Recognition of a DUF1844 protein by a nanobody

An arginine in a surface loop was the most distinctive residue of this site on a DUF1844 domain-containing protein from a Myxococcales bacterium. It lay near a proline-rich stretch, beside helices bearing acidic side chains, glutamines and leucines. The binder was a nanobody, numbered here sequentially along its chain, as is the target. All structures were predicted, and every statement about binding rests on computed assessment of their interfaces rather than on measurement.

Target sequence: MTAPEPSLSDLAEFIAALALAAMGRSPIPGEELPVDRDRAQWLIGLIGKLEASLGPQVDATERQQIVQVLSQLRGLYAKL

Starting nanobody: EVQLVESGGGLVQAGGSLRLSCVASGITLGFNYIAWYRQPPGNERDWVATIAFRSTYYADSVKGRFTVSRDNAKNTLYLQMNSLEPEDTATYYCWDNVNEIWGQGTLVTVSS

Predicted starting complex, target first:
């Protein structure tokens, strides 16, 4: 009856999905989405602020997951 | 290093079910667009299904029979295949759109 408990990495992944869409990526093969470079940069920045705000109470594994998401998005953005 | 490893393939009778797994390493599956493709013998790879965060998408040929899901704690994507038919015989691959990486595939054979 209860939904799975969301994590901070789930939040980062949701924002990452929005950033991917802003970088033109579609989950359906052959589709192209409009690229909004400023929106993508802003959304990646939002994940960066989330990561920077993590305190020592946050699980090391969850922190690593957020850092990994951020790193991958920055790499994609640099190729945009 | 990013790797995708498929498993769960095998021989099954028509009308049967199988669940395939795709285990990822070096990436976080939750944010990527991860897809299942299949390559029938002697044919090109065909798209089967995609999972993108909270949404799932299916090719018409498998809609209602196949279900994609994931377990982020295990970094694993699943493909539940029900009501299998001989035309579902193929090597099944997972694909990571972000890293442009294919797994090595798992063979599914559906006999009549």

Each mutant was compared with the parent sequence, meaning the best design up to that point.

V98L, in the nanobody's CDR3, made no appreciable difference to predicted binding. Valine had rested against target L20 and L76, whereas leucine touched Q72 and L76. The longer side chain apparently traded one contact for another, and it was not kept.

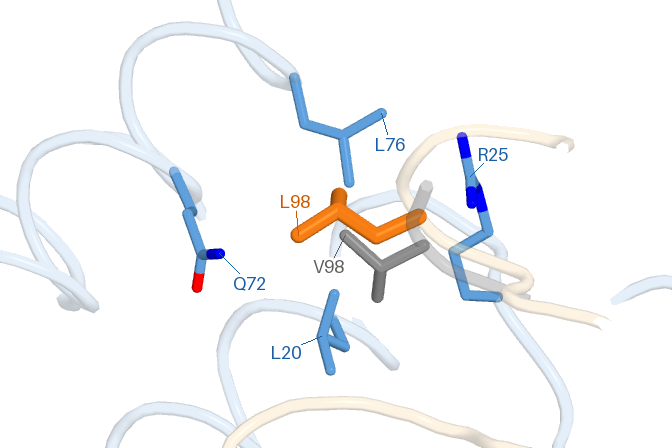
V98L with target L20, R25, Q72 and L76, showing the old side chain in gray, the new one in orange and target residues in blue. In every panel, a dashed line is a polar contact in that particular model; a bond that most other predictions lack is treated as absent in the text.

Modelling placed N97E, also in CDR3, level with the parent sequence. Asparagine had hydrogen-bonded to the target's loop arginine, R25, through both backbone and side chain. Glutamate formed a salt bridge instead, seemingly an even exchange, so asparagine stayed.

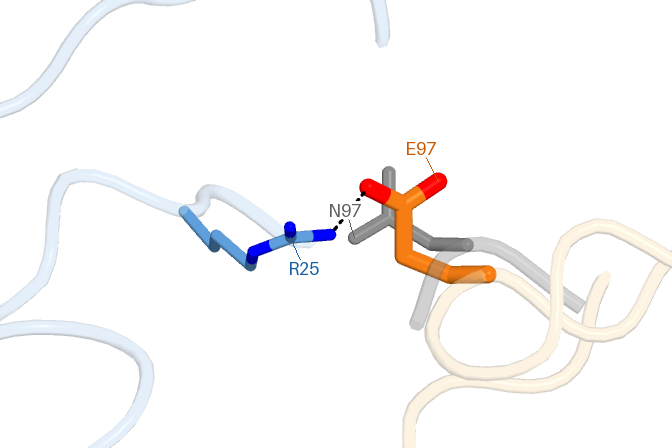
N97E with target R25.

Introducing Y33Q into CDR1 left predicted binding steady. Tyrosine had lain against target L20, R25, S26 and P27 and hydrogen-bonded to the R25 backbone. Glutamine retained only L20, and a hydrogen bond from binder N97 to R25 also disappeared. The contacts did not explain this tolerance, and tyrosine was retained.

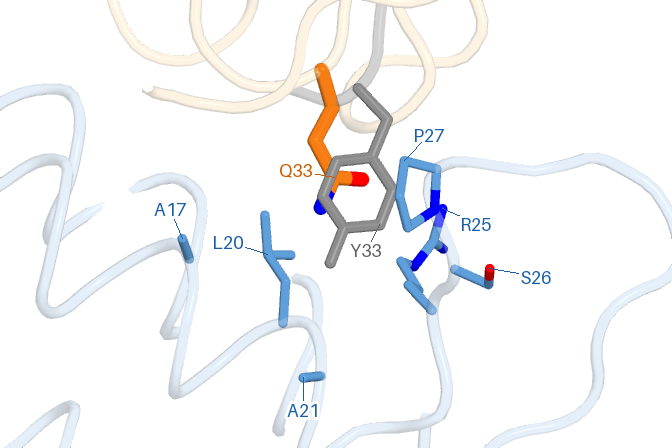
Y33Q with target L20, R25, S26 and P27.

The CDR1 mutant I27L was expected to bind about as well as the parent sequence. Isoleucine had only grazed target Q68 and Q72, and leucine grazed Q72. Such a peripheral position probably had little to distinguish the isomers, and the substitution was dropped.

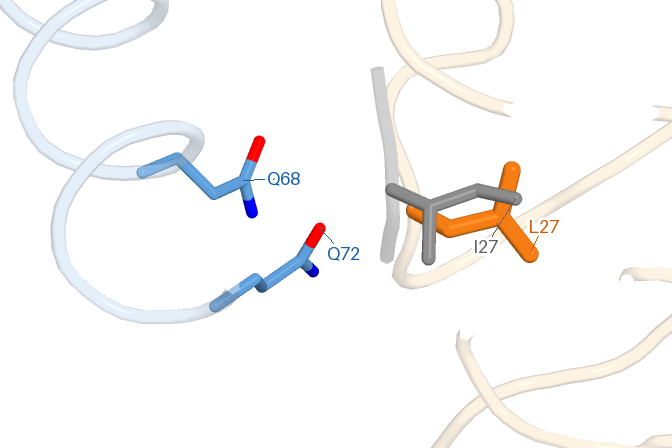
I27L with target Q68 and Q72.

With G30R in CDR1 and F53M in CDR2, predicted affinity rose. Glycine had scarcely reached target E13, but arginine lay against S9 and E13 and formed salt bridges with D10 and E13. Methionine preserved the phenylalanine's contacts with target E13 and F14 and added A17. Binder N32 gained a hydrogen bond to target Q72, while binder Y33 lost its bond to the R25 backbone. Charge pairing and a more flexible side chain were both plausible contributors, although this mutant could not separate them. It became the parent sequence.

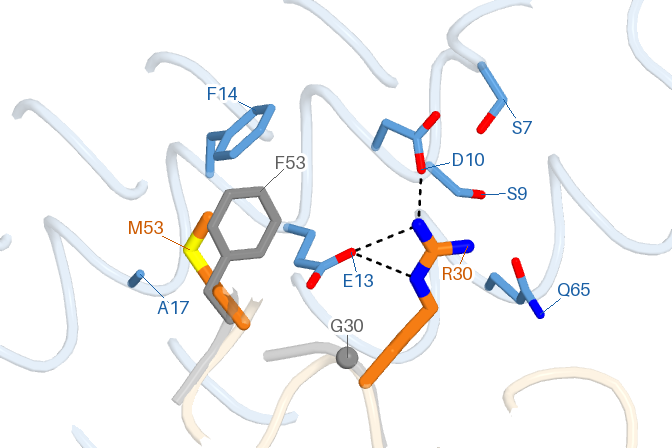
G30R and F53M with target S9, D10, E13, F14 and A17.

The CDR1 mutant F31H was predicted to engage the target far less strongly than the parent sequence. Phenylalanine had nestled among target A12, E13, Q65 and V69. With histidine, the complex could not be modelled reliably, so no new contacts could be assigned. The smaller, more polar ring may have been a poor substitute in this partly hydrophobic niche.

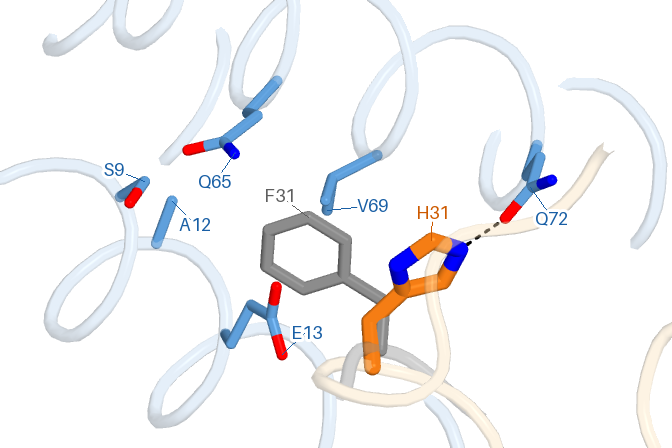
F31H with target A12, E13, Q65 and V69.

R30K made predicted binding weaker. Lysine kept the salt bridge to target D10, hydrogen-bonded to S9 and touched E13, but no longer formed a salt bridge with E13. Positive charge alone thus seemed insufficient, perhaps because arginine's broad guanidinium group could span neighboring carboxylates more readily.

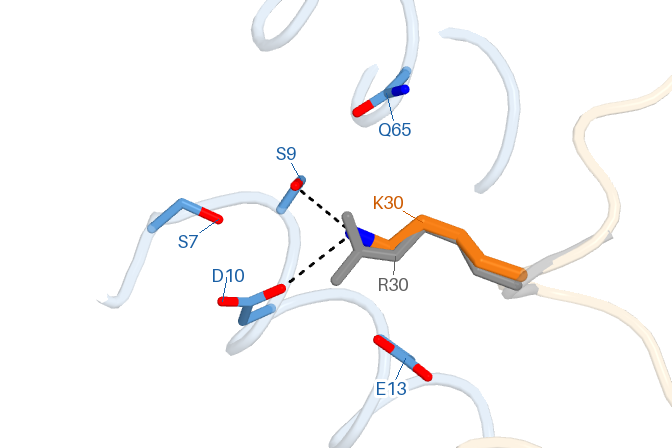
R30K with target S9, D10 and E13.

Modelling placed the CDR3 double mutant V98L/E100D below the parent sequence. Valine had contacted target L20 and Q72, while leucine contacted Q72 and L76. Glutamate had brushed target R25, but the shorter aspartate made no lasting contact. Binder M53 gained contact with target A16, and binder R54 a salt bridge to E13, without offsetting the decline. Neither substitution could be blamed alone, and neither was carried forward.

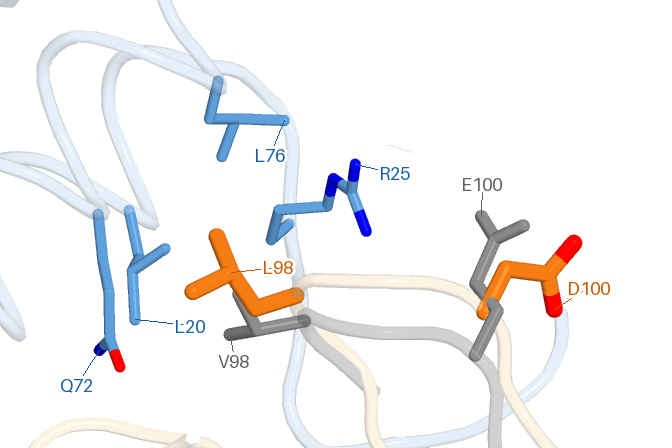
V98L and E100D with target L20, R25, Q72 and L76.

Introducing T28M and R30H together into CDR1 gave much looser predicted binding. Threonine's hydrogen bond to target Q68 gave way to methionine packing against Q65. Histidine only skimmed target E13 and Q65, without arginine's salt bridges. Binder N32 also lost its bond to Q72, although framework W47 reached target I28. The loss of polar anchors was a likely cause, but its division between the substitutions was unknown.

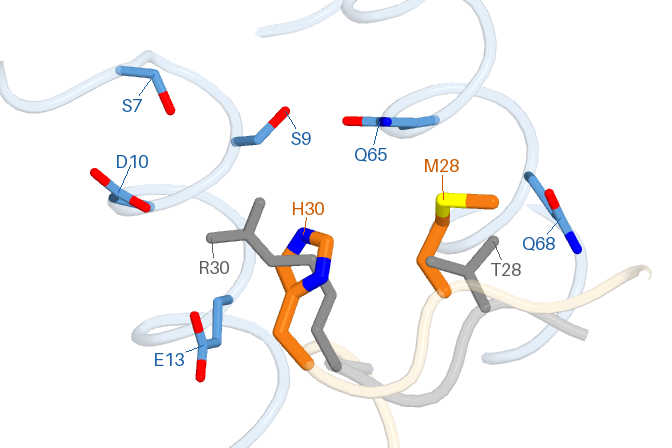
T28M and R30H with target D10, E13, Q65 and Q68.

The F31R mutant was expected to bind far less tightly than the parent sequence. Arginine formed a salt bridge with target E13 and still touched V69, but gave up A12 and Q65. Binder T28, R30 and N32 lost contacts with target Q68, S9 and Q72, respectively. A new charge pair evidently could not replace a ring that may also have steadied the surrounding loop.

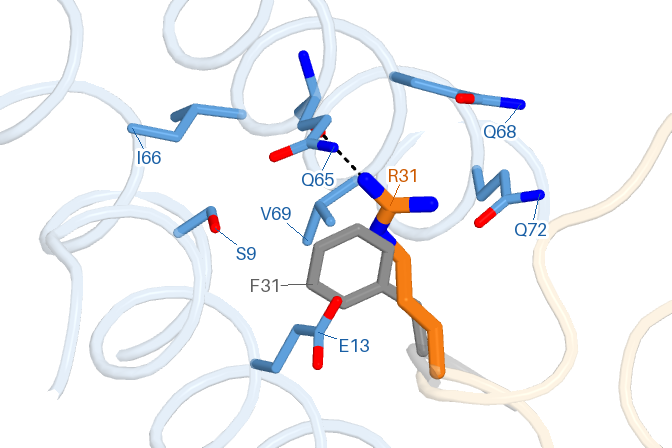
F31R with target E13, Q65 and V69.

With N32T in CDR1, predicted affinity rose. Asparagine had hydrogen-bonded to target Q72, whereas threonine had no persistent target contact. Q72 instead met binder I27 and hydrogen-bonded to the backbone of binder T28, while parting from binder V98. Binder M53 also reached target A16. The benefit therefore appeared indirect, possibly through a better-seated CDR1, and this mutant became the parent sequence.

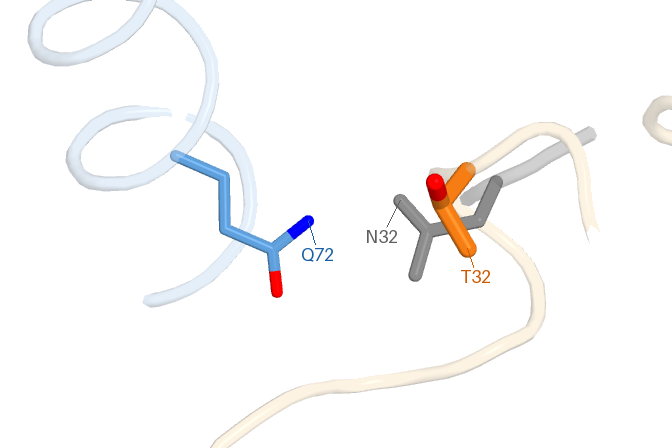
N32T with target Q72.

The reversion M53F was predicted to engage the target less strongly than the parent sequence. Methionine had fitted against target E13, A16 and A17, and phenylalanine missed A16. The backbone bond from binder T28 to Q72 and the salt bridge from binder R54 to E13 were also lost. A flexible chain probably followed this alanine-rich helix face better than a rigid ring.

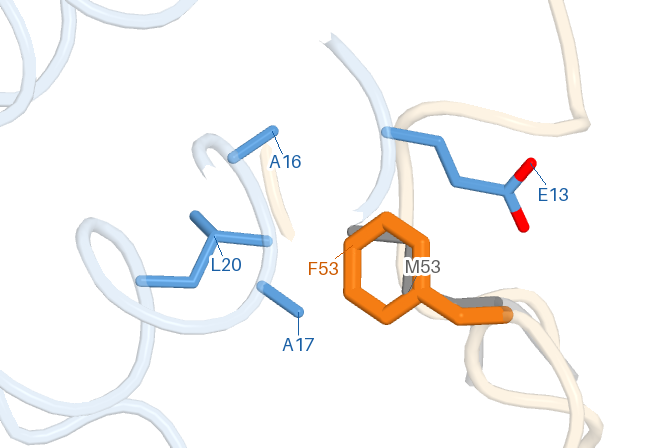
M53F with target E13, A16 and A17.

F31S made predicted binding much weaker. Serine touched target V69 and hydrogen-bonded to Q72, but abandoned A12, E13 and Q65. Binder T28 and R30 picked up contacts, while binder M53, R54 and V98 lost theirs with target A16, E13 and L20, respectively. Together with histidine and arginine, serine suggested that this position needed hydrophobic bulk more than polar bonding.

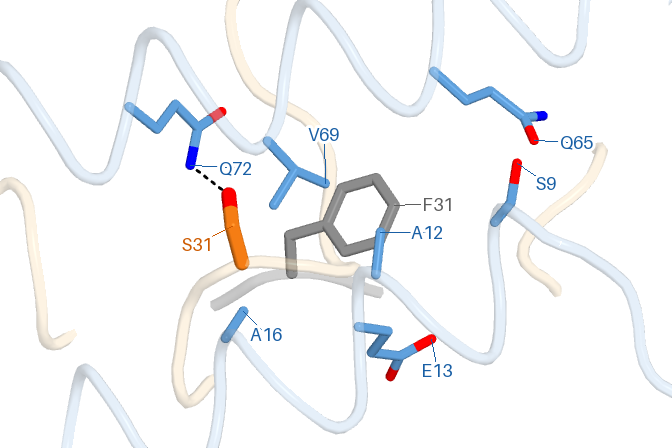
F31S with target A12, E13, Q65, V69 and Q72.

Modelling placed the CDR3 substitution E100R below the parent sequence. Glutamate had formed a salt bridge with target R25, so the reversal brought like charges together. The new arginine paired with target E32, and binder R30 and N97 gained hydrogen bonds to target Q65 and the S26 backbone, but N97 lost one to R25. Repulsion at R25 probably outweighed the gains.

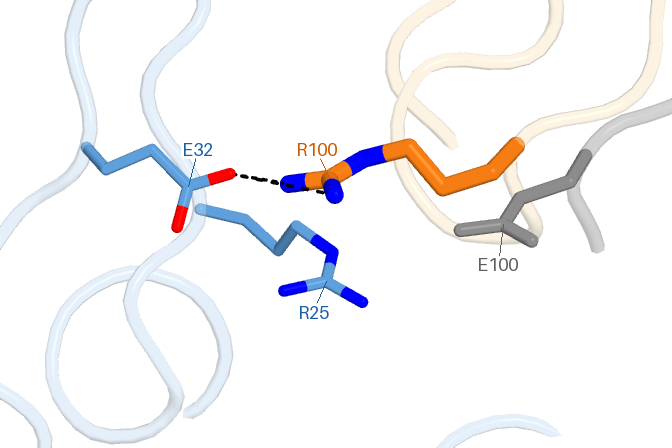
E100R with target R25 and E32.

Introducing R30I gave much looser predicted binding. Isoleucine leaned on target E13 but lost arginine's contact with S9 and its salt bridges to D10 and E13. Binder T28 exchanged its backbone bond to Q72 for contact with Q65, and binder M53 left target A16. A hydrocarbon side chain seemed ill suited to this acidic patch.

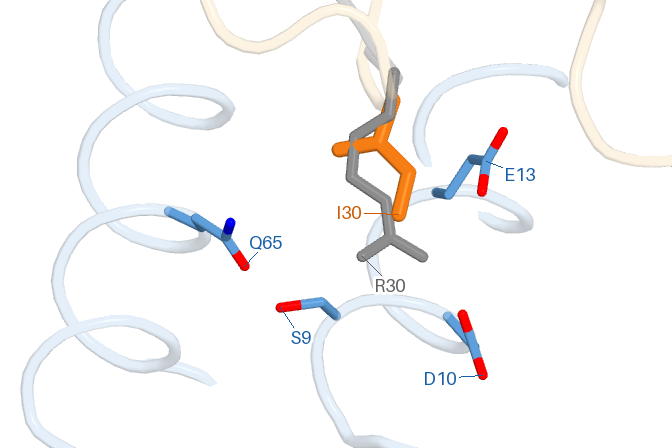
R30I with target S9, D10 and E13.

The V98L mutant, made now on a background of G30R, N32T and F53M, was expected to bind far more tightly than the parent sequence. Valine had touched target L20 and L76, and leucine held these while adding Q72 and L73. Target Q72 left binder I27 and T28 and hydrogen-bonded to the backbone of binder G26. Binder T28 and W47 gained contacts with target Q65 and I28, while binder R70 lost a salt bridge to E13. Unlike in the earlier mutants, leucine extended the hydrophobic contact without surrendering L20, perhaps because the intervening substitutions had changed how the nanobody sat. This mutant became the parent sequence.

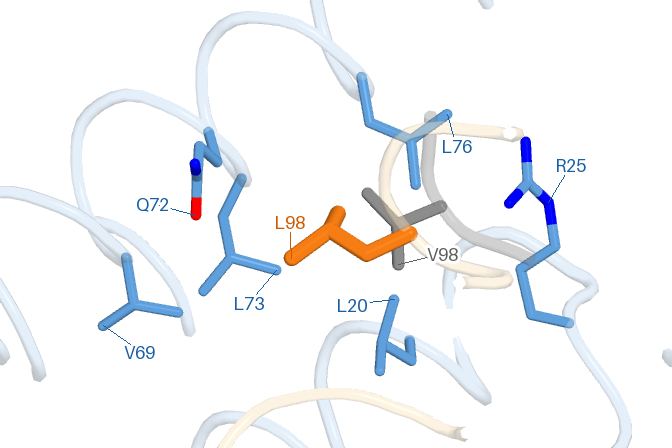
V98L with target L20, Q72, L73 and L76.

With R54S in CDR2, predicted affinity held steady. Arginine had lain against target E13 and formed salt bridges with D10 and E13, whereas serine hardly reached E13. Those bridges may have been redundant because binder R30 already served the same carboxylates. The parent sequence was retained.

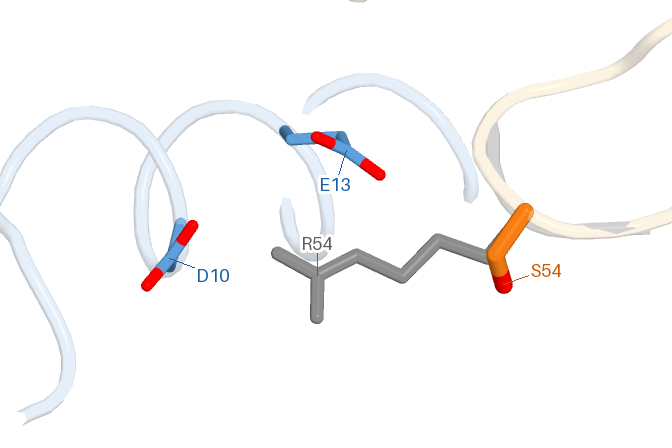
R54S with target D10 and E13.

The best design overall carried G30R, N32T, F53M and V98L. Its interface was modelled with confidence, and it was predicted to bind far better than the starting nanobody.

Final nanobody: EVQLVESGGGLVQAGGSLRLSCVASGITLRFTYIAWYRQPPGNERDWVATIAMRSTYYADSVKGRFTVSRDNAKNTLYLQMNSLEPEDTATYYCWDNLNEIWGQGTLVTVSS

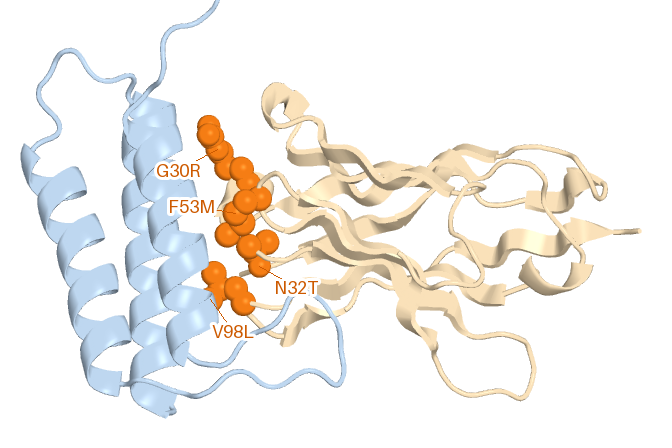
The whole final complex, with the target in pale blue, the binder in pale orange and side chains that differ from the start as orange spheres.

The predictions favored a binder that met the target's acidic D10 and E13 with arginine at position 30 and set phenylalanine at position 31 among target A12, E13, Q65 and V69. They preferred flexible methionine at 53 against target A16 and A17, and threonine over asparagine at 32, apparently for its effect on neighboring residues. In that setting, leucine at 98 was strongly favored against target L20, L73 and L76. Target R25 was well matched by glutamate at 100 and a polar partner at 97, while the substitutions tried at binder positions 27, 33 and 54 mattered little. The predictions argued against shorter or uncharged side chains at 30, polar or charged ones at 31, a rigid ring at 53, and positive charge at 100 facing R25.